Q: How does a binder cover greasy side chains when charged ones lie right beside them? That is the problem posed by this site on a helix-turn-helix domain-containing protein from Paenibacillaceae.

The target is: MTKKLGQDFVEFMEEANQIPEVKEYLTSFSVVIGDLVMARRLQLGWTQKQLAERADTTQARISQIEAAHEGVKMGTINKVFKALGLSNINPEYREDAAGKQFIGI

The starting 81-residue minibinder is: SNFSNLKGLSPAELKLRARYYRDMMISESLVEQGEELKKAGIPVPEAMLEDLENLYKMLEKNAPEFTEGIDEPRKFIDSYQ

Predicted starting complex, target first:
Amino acid sequence: MTKKLGQDFVEFMEEANQIPEVKEYLTSFSVVIGDLVMARRLQLGWTQKQLAERADTTQARISQIEAAHEGVKMGTINKVFKALGLSNINPEYREDAAGKQFIGI
Amino acid sequence: SNFSNLKGLSPAELKLRARYYRDMMISESLVEQGEELKKAGIPVPEAMLEDLENLYKMLEKNAPEFTEGIDEPRKFIDSYQ
Repeated sequence: MTKKLGQDFVEFMEEANQIPEVKEYLTSFSVVIGDLVMARRLQLGWTQKQLAERADTTQARISQIEAAHEGVKMGTINKVFKALGLSNINPEYREDAAGKQFIGI
Repeated sequence: SNFSNLKGLSPAELKLRARYYRDMMISESLVEQGEELKKAGIPVPEAMLEDLENLYKMLEKNAPEFTEGIDEPRKFIDSYQ
């Protein structure tokens, strides 16, 4: 019997997001970066090994980045995004409770 | 399904499970994208199949609680043997 794809994960998300450490991880910068690297690599049609070769790193390191491991050096992430053709990043921020907005640049 | 066994785990174990949970979400997203490509008559990229197989094998071995009762990724992978 095949369960519907989204229902079990919705239930898991609701339970897991009640655990602060899980919520902090799933919304972390490491997850955002891992998602961006994987999505762009697949858009280019590359395996992790092919990306590693172009970024002058190892396939194991690409796997760690895409799995959102927190111990990957920024220098490695820089090389990976350079190989992926990154031109710019447009981050989004939550506004704080004071409602103040930094003067935009 | 119920993931109540997540309660009582140490913070390190919870973080590990969150990584496996994310890997399962990725696996299901890859299956959905692959099925859409098949419906469109577009060949599924080898890189996508390689990613999916590696992720799902790792999940079946290390975190079977995420694969139990969900067989769509395995069926999709097996269709390419």

A: It needs both nonpolar packing and suitably placed polar groups. Its first helix meets target residues such as F12 and Y25, while its second reaches M38 and R41. All structures and binding effects here are computed estimates, untested by experiment.

Q: Each step is compared with the baseline, the best design so far. If the binder swap A47->F is made, does binding suffer?

A: Yes, predicted binding suffers. A47, in helix 2, rests against target W46 and T47. A phenyl ring may be too bulky there, but the variant cannot be placed reliably, so that is only an inference.

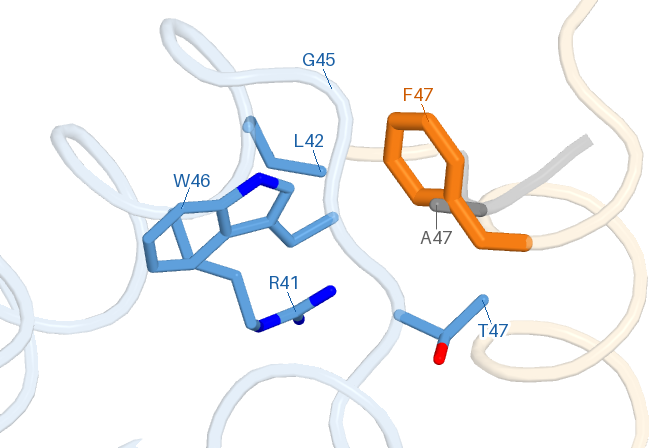
A47->F is shown with the old side chain gray, the new one orange, and target R41, L42, G45, W46 and T47 blue. Throughout, dashed lines are the polar contacts of just the one model drawn; only those that persist from model to model count as bonds in the text.

Q: How is binding affected by P73->L?

A: Very positively, by prediction, and this becomes the baseline. P73, in helix 3, has no steady target contact, while leucine just grazes target L5. Elsewhere, binder R17 and Y20 gain packing on target F12, though R19 loses its hydrogen bond to target H69. Leucine restores the backbone NH that proline lacks, so it may help by steadying the helix.

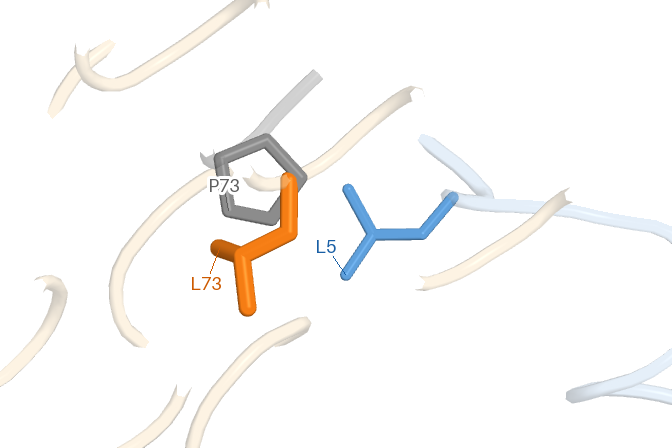
P73->L is shown beside target L5.

Q: Will the target be bound less tightly after E50->D + G69->S?

A: Yes, far less tightly in the model. In helix 2, the shorter D50 hardly reaches target T47. In helix 3, S69 adds hydrogen bonds to target D8 and the G6 backbone, yet binder Y20 and M24 lose their packing on target F12. The new bonds apparently cannot compensate, though neither swap can be blamed alone.

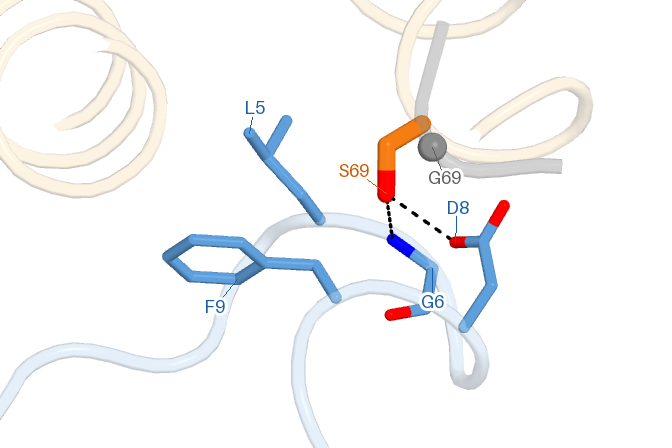
G69->S is shown with target L5, G6, D8 and F9.

Q: Would binding suffer with A18->R?

A: Yes, it is predicted to suffer badly. A18, in helix 1, tucks against target V22 and Y25, where a long, charged side chain probably has no room. The arginine variant's placement is too uncertain to confirm that.

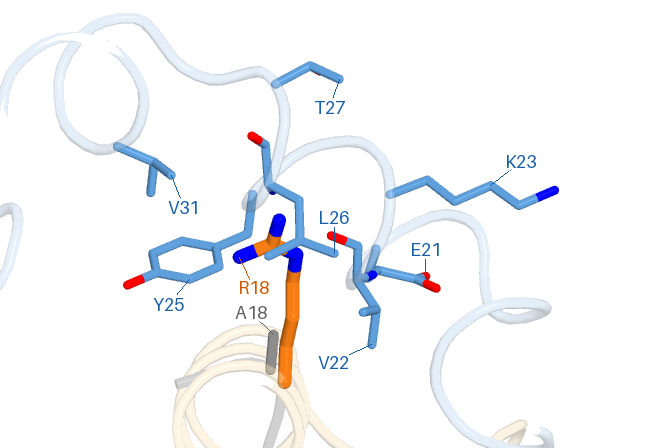
A18->R is laid onto the earlier design's pose, near target V22, Y25 and L26.

Q: What does D51->T do to binding?

A: It improves predicted binding and is carried forward. D51, in helix 2, packs against target M38 and forms a salt bridge with R41, but sits near the target's negative E66. Threonine keeps the M38 contact, adds L42 and hydrogen-bonds to R41. It plausibly relieves repulsion while still giving the arginine a polar partner.

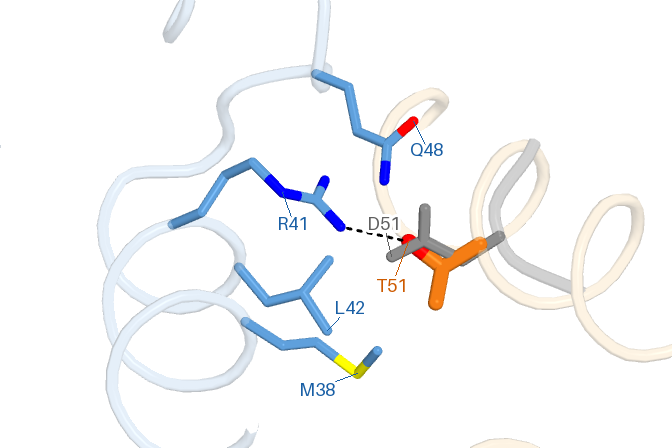
D51->T is shown with target M38, R41, L42 and Q48.

Q: Is the target held less tightly after F3->M?

A: No, about equally tightly in the prediction, so the baseline stays. The loop residue F3 only brushes target F12 and E15. Methionine settles against F12, but binder M25 loses contact with target M13, perhaps an even trade.

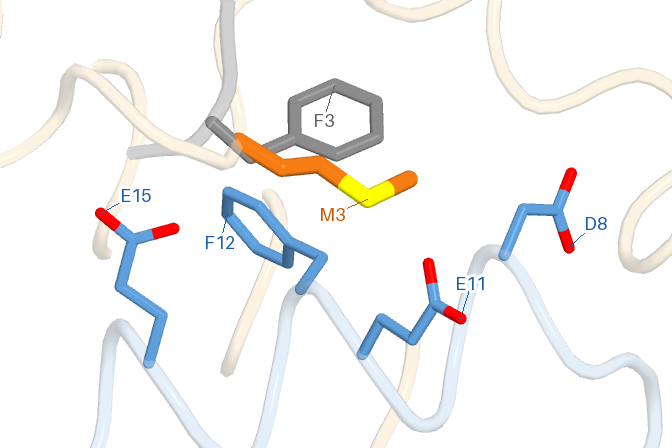
F3->M is shown with target D8, E11, F12 and E15.

Q: If A47->Y + L73->M is made, does binding suffer?

A: Yes, computed binding falls sharply. Y47 spreads over target L42, G45, W46 and T47, and M73 meets target L5 as leucine does. However, binder M25, E28 and L30 lose contacts with target M13, K3 and L42, respectively. As with phenylalanine, a ring at 47 may crowd the interface, although the methionine could also contribute.

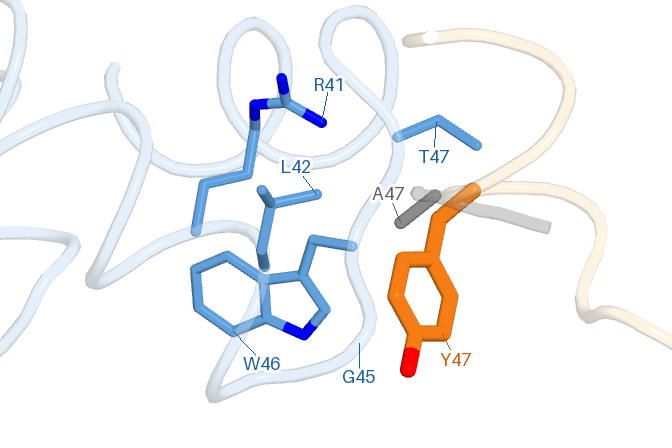
A47->Y is shown with target L42, G45, W46 and T47.

Q: How is binding affected by Y20->F?

A: It isn't, really, according to the model, and the baseline keeps tyrosine. Either ring on helix 1 lies against target F12, suggesting that the hydroxyl adds little.

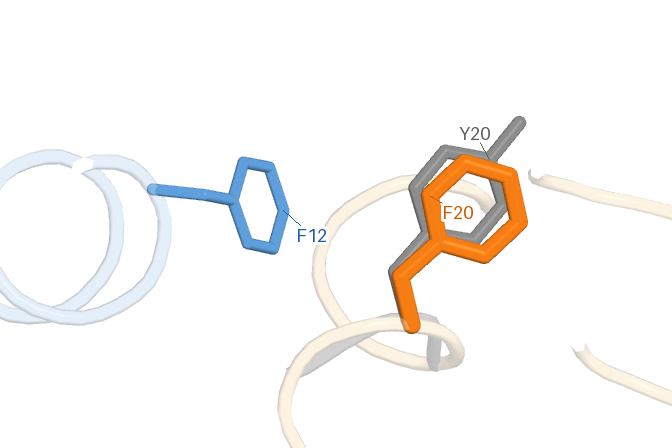
Y20->F is shown beside target F12.

Q: Will the grip loosen after N5->R?

A: No, it is predicted to stay about the same, so the swap is not kept. Both loop side chains merely skim target E15, and the added positive charge forms no salt bridge.

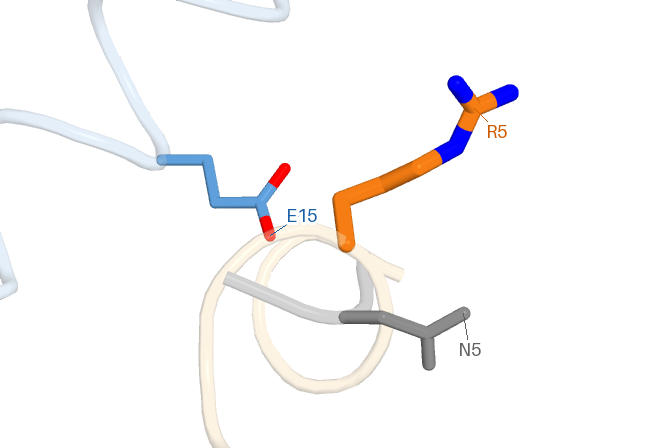
N5->R is shown beside target E15.

Q: Would Y21->E hurt binding?

A: Yes, a large loss is predicted. Y21, in helix 1, nestles among target M13, A16, N17, V22 and L26 and hydrogen-bonds to N17. With glutamate the binder shifts, leaving E21 against target F9 and F12 and near the like charge of D8. A new hydrogen bond to the F9 backbone seems poor compensation for that repulsion and the missing ring.

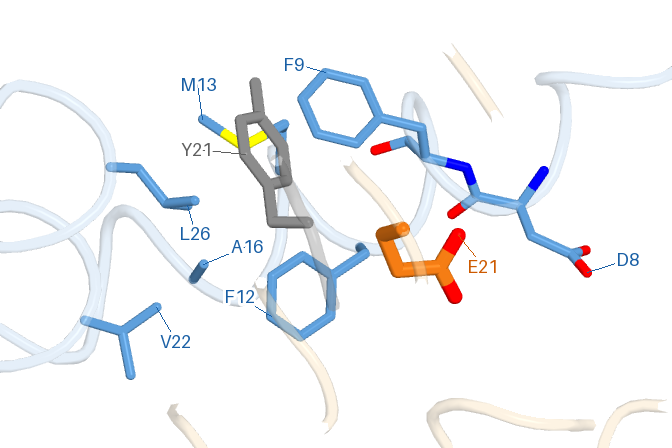
Y21->E is shown with target D8, F9, F12, M13, A16, V22 and L26.

Q: How does binding respond to L6->I + E28->L?

A: Very negatively, in the model. In the loop, I6 keeps target F12, E15 and I19 but loses A16. In helix 1, E28 lies along target K3, K4 and L5 and hydrogen-bonds to the L5 backbone, whereas leucine retains only the L5 packing. Losing that polar anchor may matter, but the two swaps' effects cannot be separated.

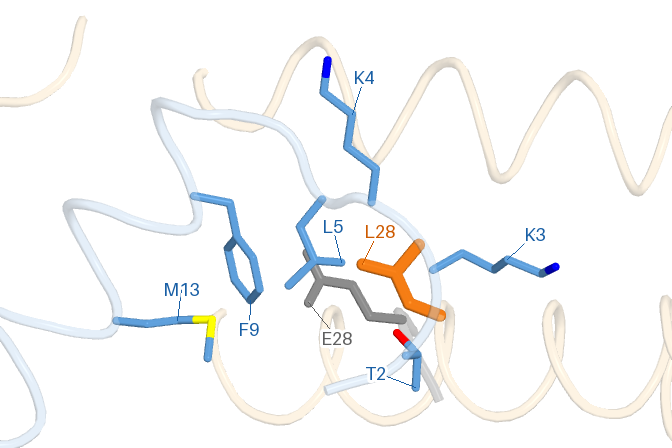
E28->L is shown with target T2, K3, K4 and L5.

Q: Will the target be bound less tightly after T51->L?

A: Yes, much less tightly, by prediction. Leucine still touches target M38 and L42 but cannot hydrogen-bond to R41, and helix 1 loses contacts too. Since aspartate and threonine both engage R41, this position seems to prefer a compact polar group.

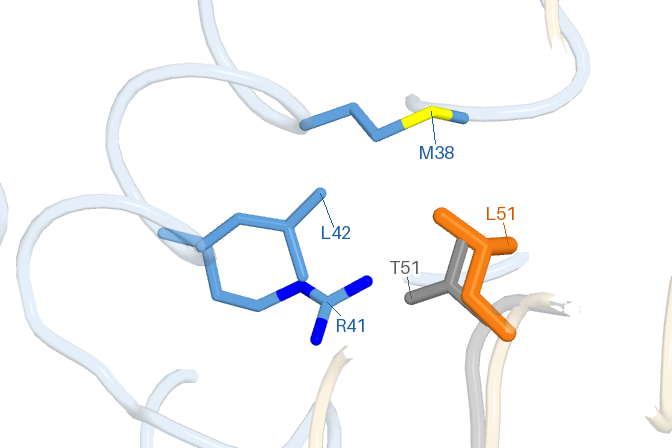
T51->L is shown with target M38, R41 and L42.

Q: Does binding suffer with L6->Y?

A: No, it is expected to hold steady, and the baseline is unchanged. Leucine touches target F12, E15, A16 and I19, and tyrosine only I19. Binder N2 and F3 pick up contacts, so the loop may compensate by rearranging.

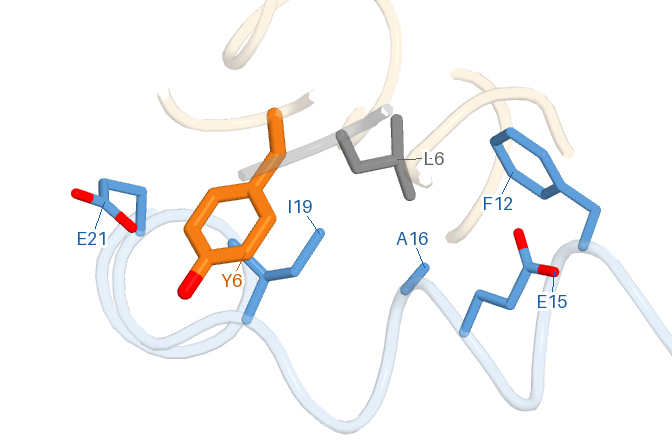
L6->Y is shown with target F12, E15, A16 and I19.

Q: How is binding affected by R17->A + Y20->V?

A: Positively, in the prediction, and both swaps enter the baseline. The original helix 1 residues both lean on target F12. Valine still does, while alanine scarcely reaches it. These contacts do not explain the gain, and neither swap can take sole credit.

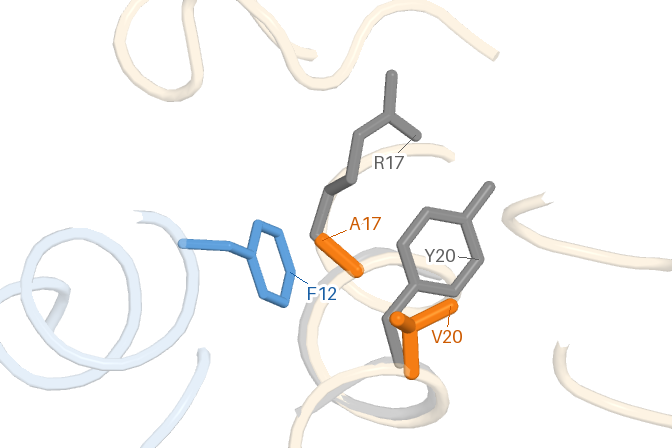
R17->A + Y20->V is shown beside target F12.

Q: Is the hold weaker after F3->I?

A: No, the modeled hold is about equal, so F3 stays. In this baseline either side chain rests on target F12, suggesting that the loop accepts various nonpolar shapes here.

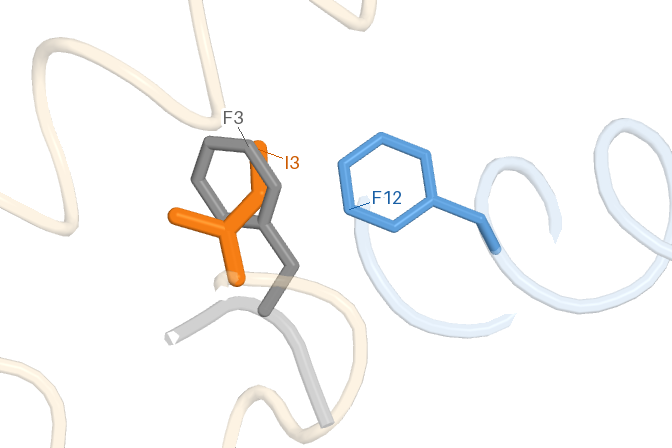
F3->I is shown beside target F12.

Q: If R19->E is made, does binding suffer?

A: No, predicted binding holds steady, and the baseline stands. Both side chains lie against target Y25 from helix 1, so their carbon stems may matter more than their charge. Binder K15 and F76 lose some packing without evident cost.

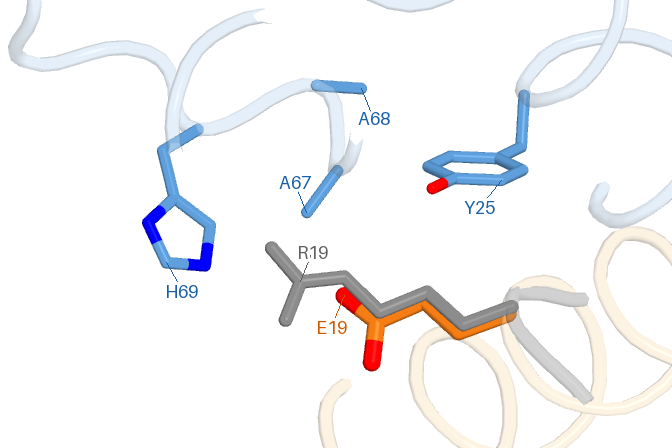
R19->E is shown with target Y25, A67, A68 and H69.

Q: Which design is best overall?

A: The one carrying P73->L + D51->T + R17->A + Y20->V. It is predicted to bind far better than the start, with a confidently modeled interface.

Its sequence is: SNFSNLKGLSPAELKLAARVYRDMMISESLVEQGEELKKAGIPVPEAMLETLENLYKMLEKNAPEFTEGIDELRKFIDSYQ

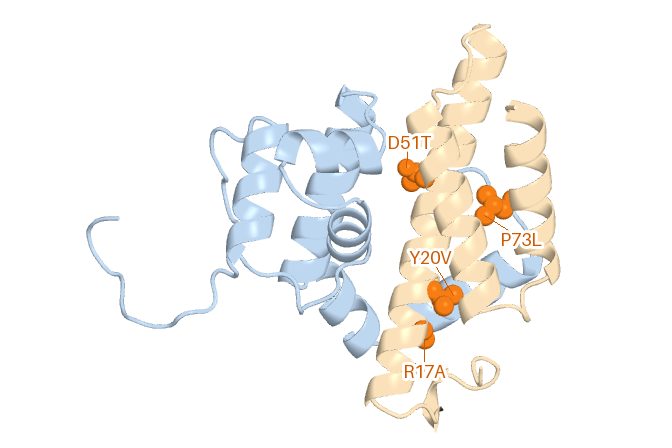
The final complex is shown with the target pale blue, the binder pale orange, and side chains that differ from the start as orange spheres.

Q: So what does this target want from a binder?

A: In helix 1, the predictions favor a small A18 against target V22 and Y25, and an aromatic Y21 in the mostly nonpolar patch around target M13 and L26. Binder V20 and M24 cover target F12, with alanine at 17 and valine at 20 favored as a pair. The best design also keeps polar anchors, from binder R22 to target D35 and from binder E28 to the target L5 backbone.

In helix 2, they favor alanine at 47 and a compact, neutral hydrogen-bonding residue at 51, facing target R41. In helix 3, leucine is preferred to proline at 73. Binder positions 3, 5 and 19 tolerate the swaps tried, and 6 accepts tyrosine.

The predictions argue against arginine at 18, rings at 47, negative charge at 21 and leucine at 51, as well as the pairs E50->D + G69->S and L6->I + E28->L.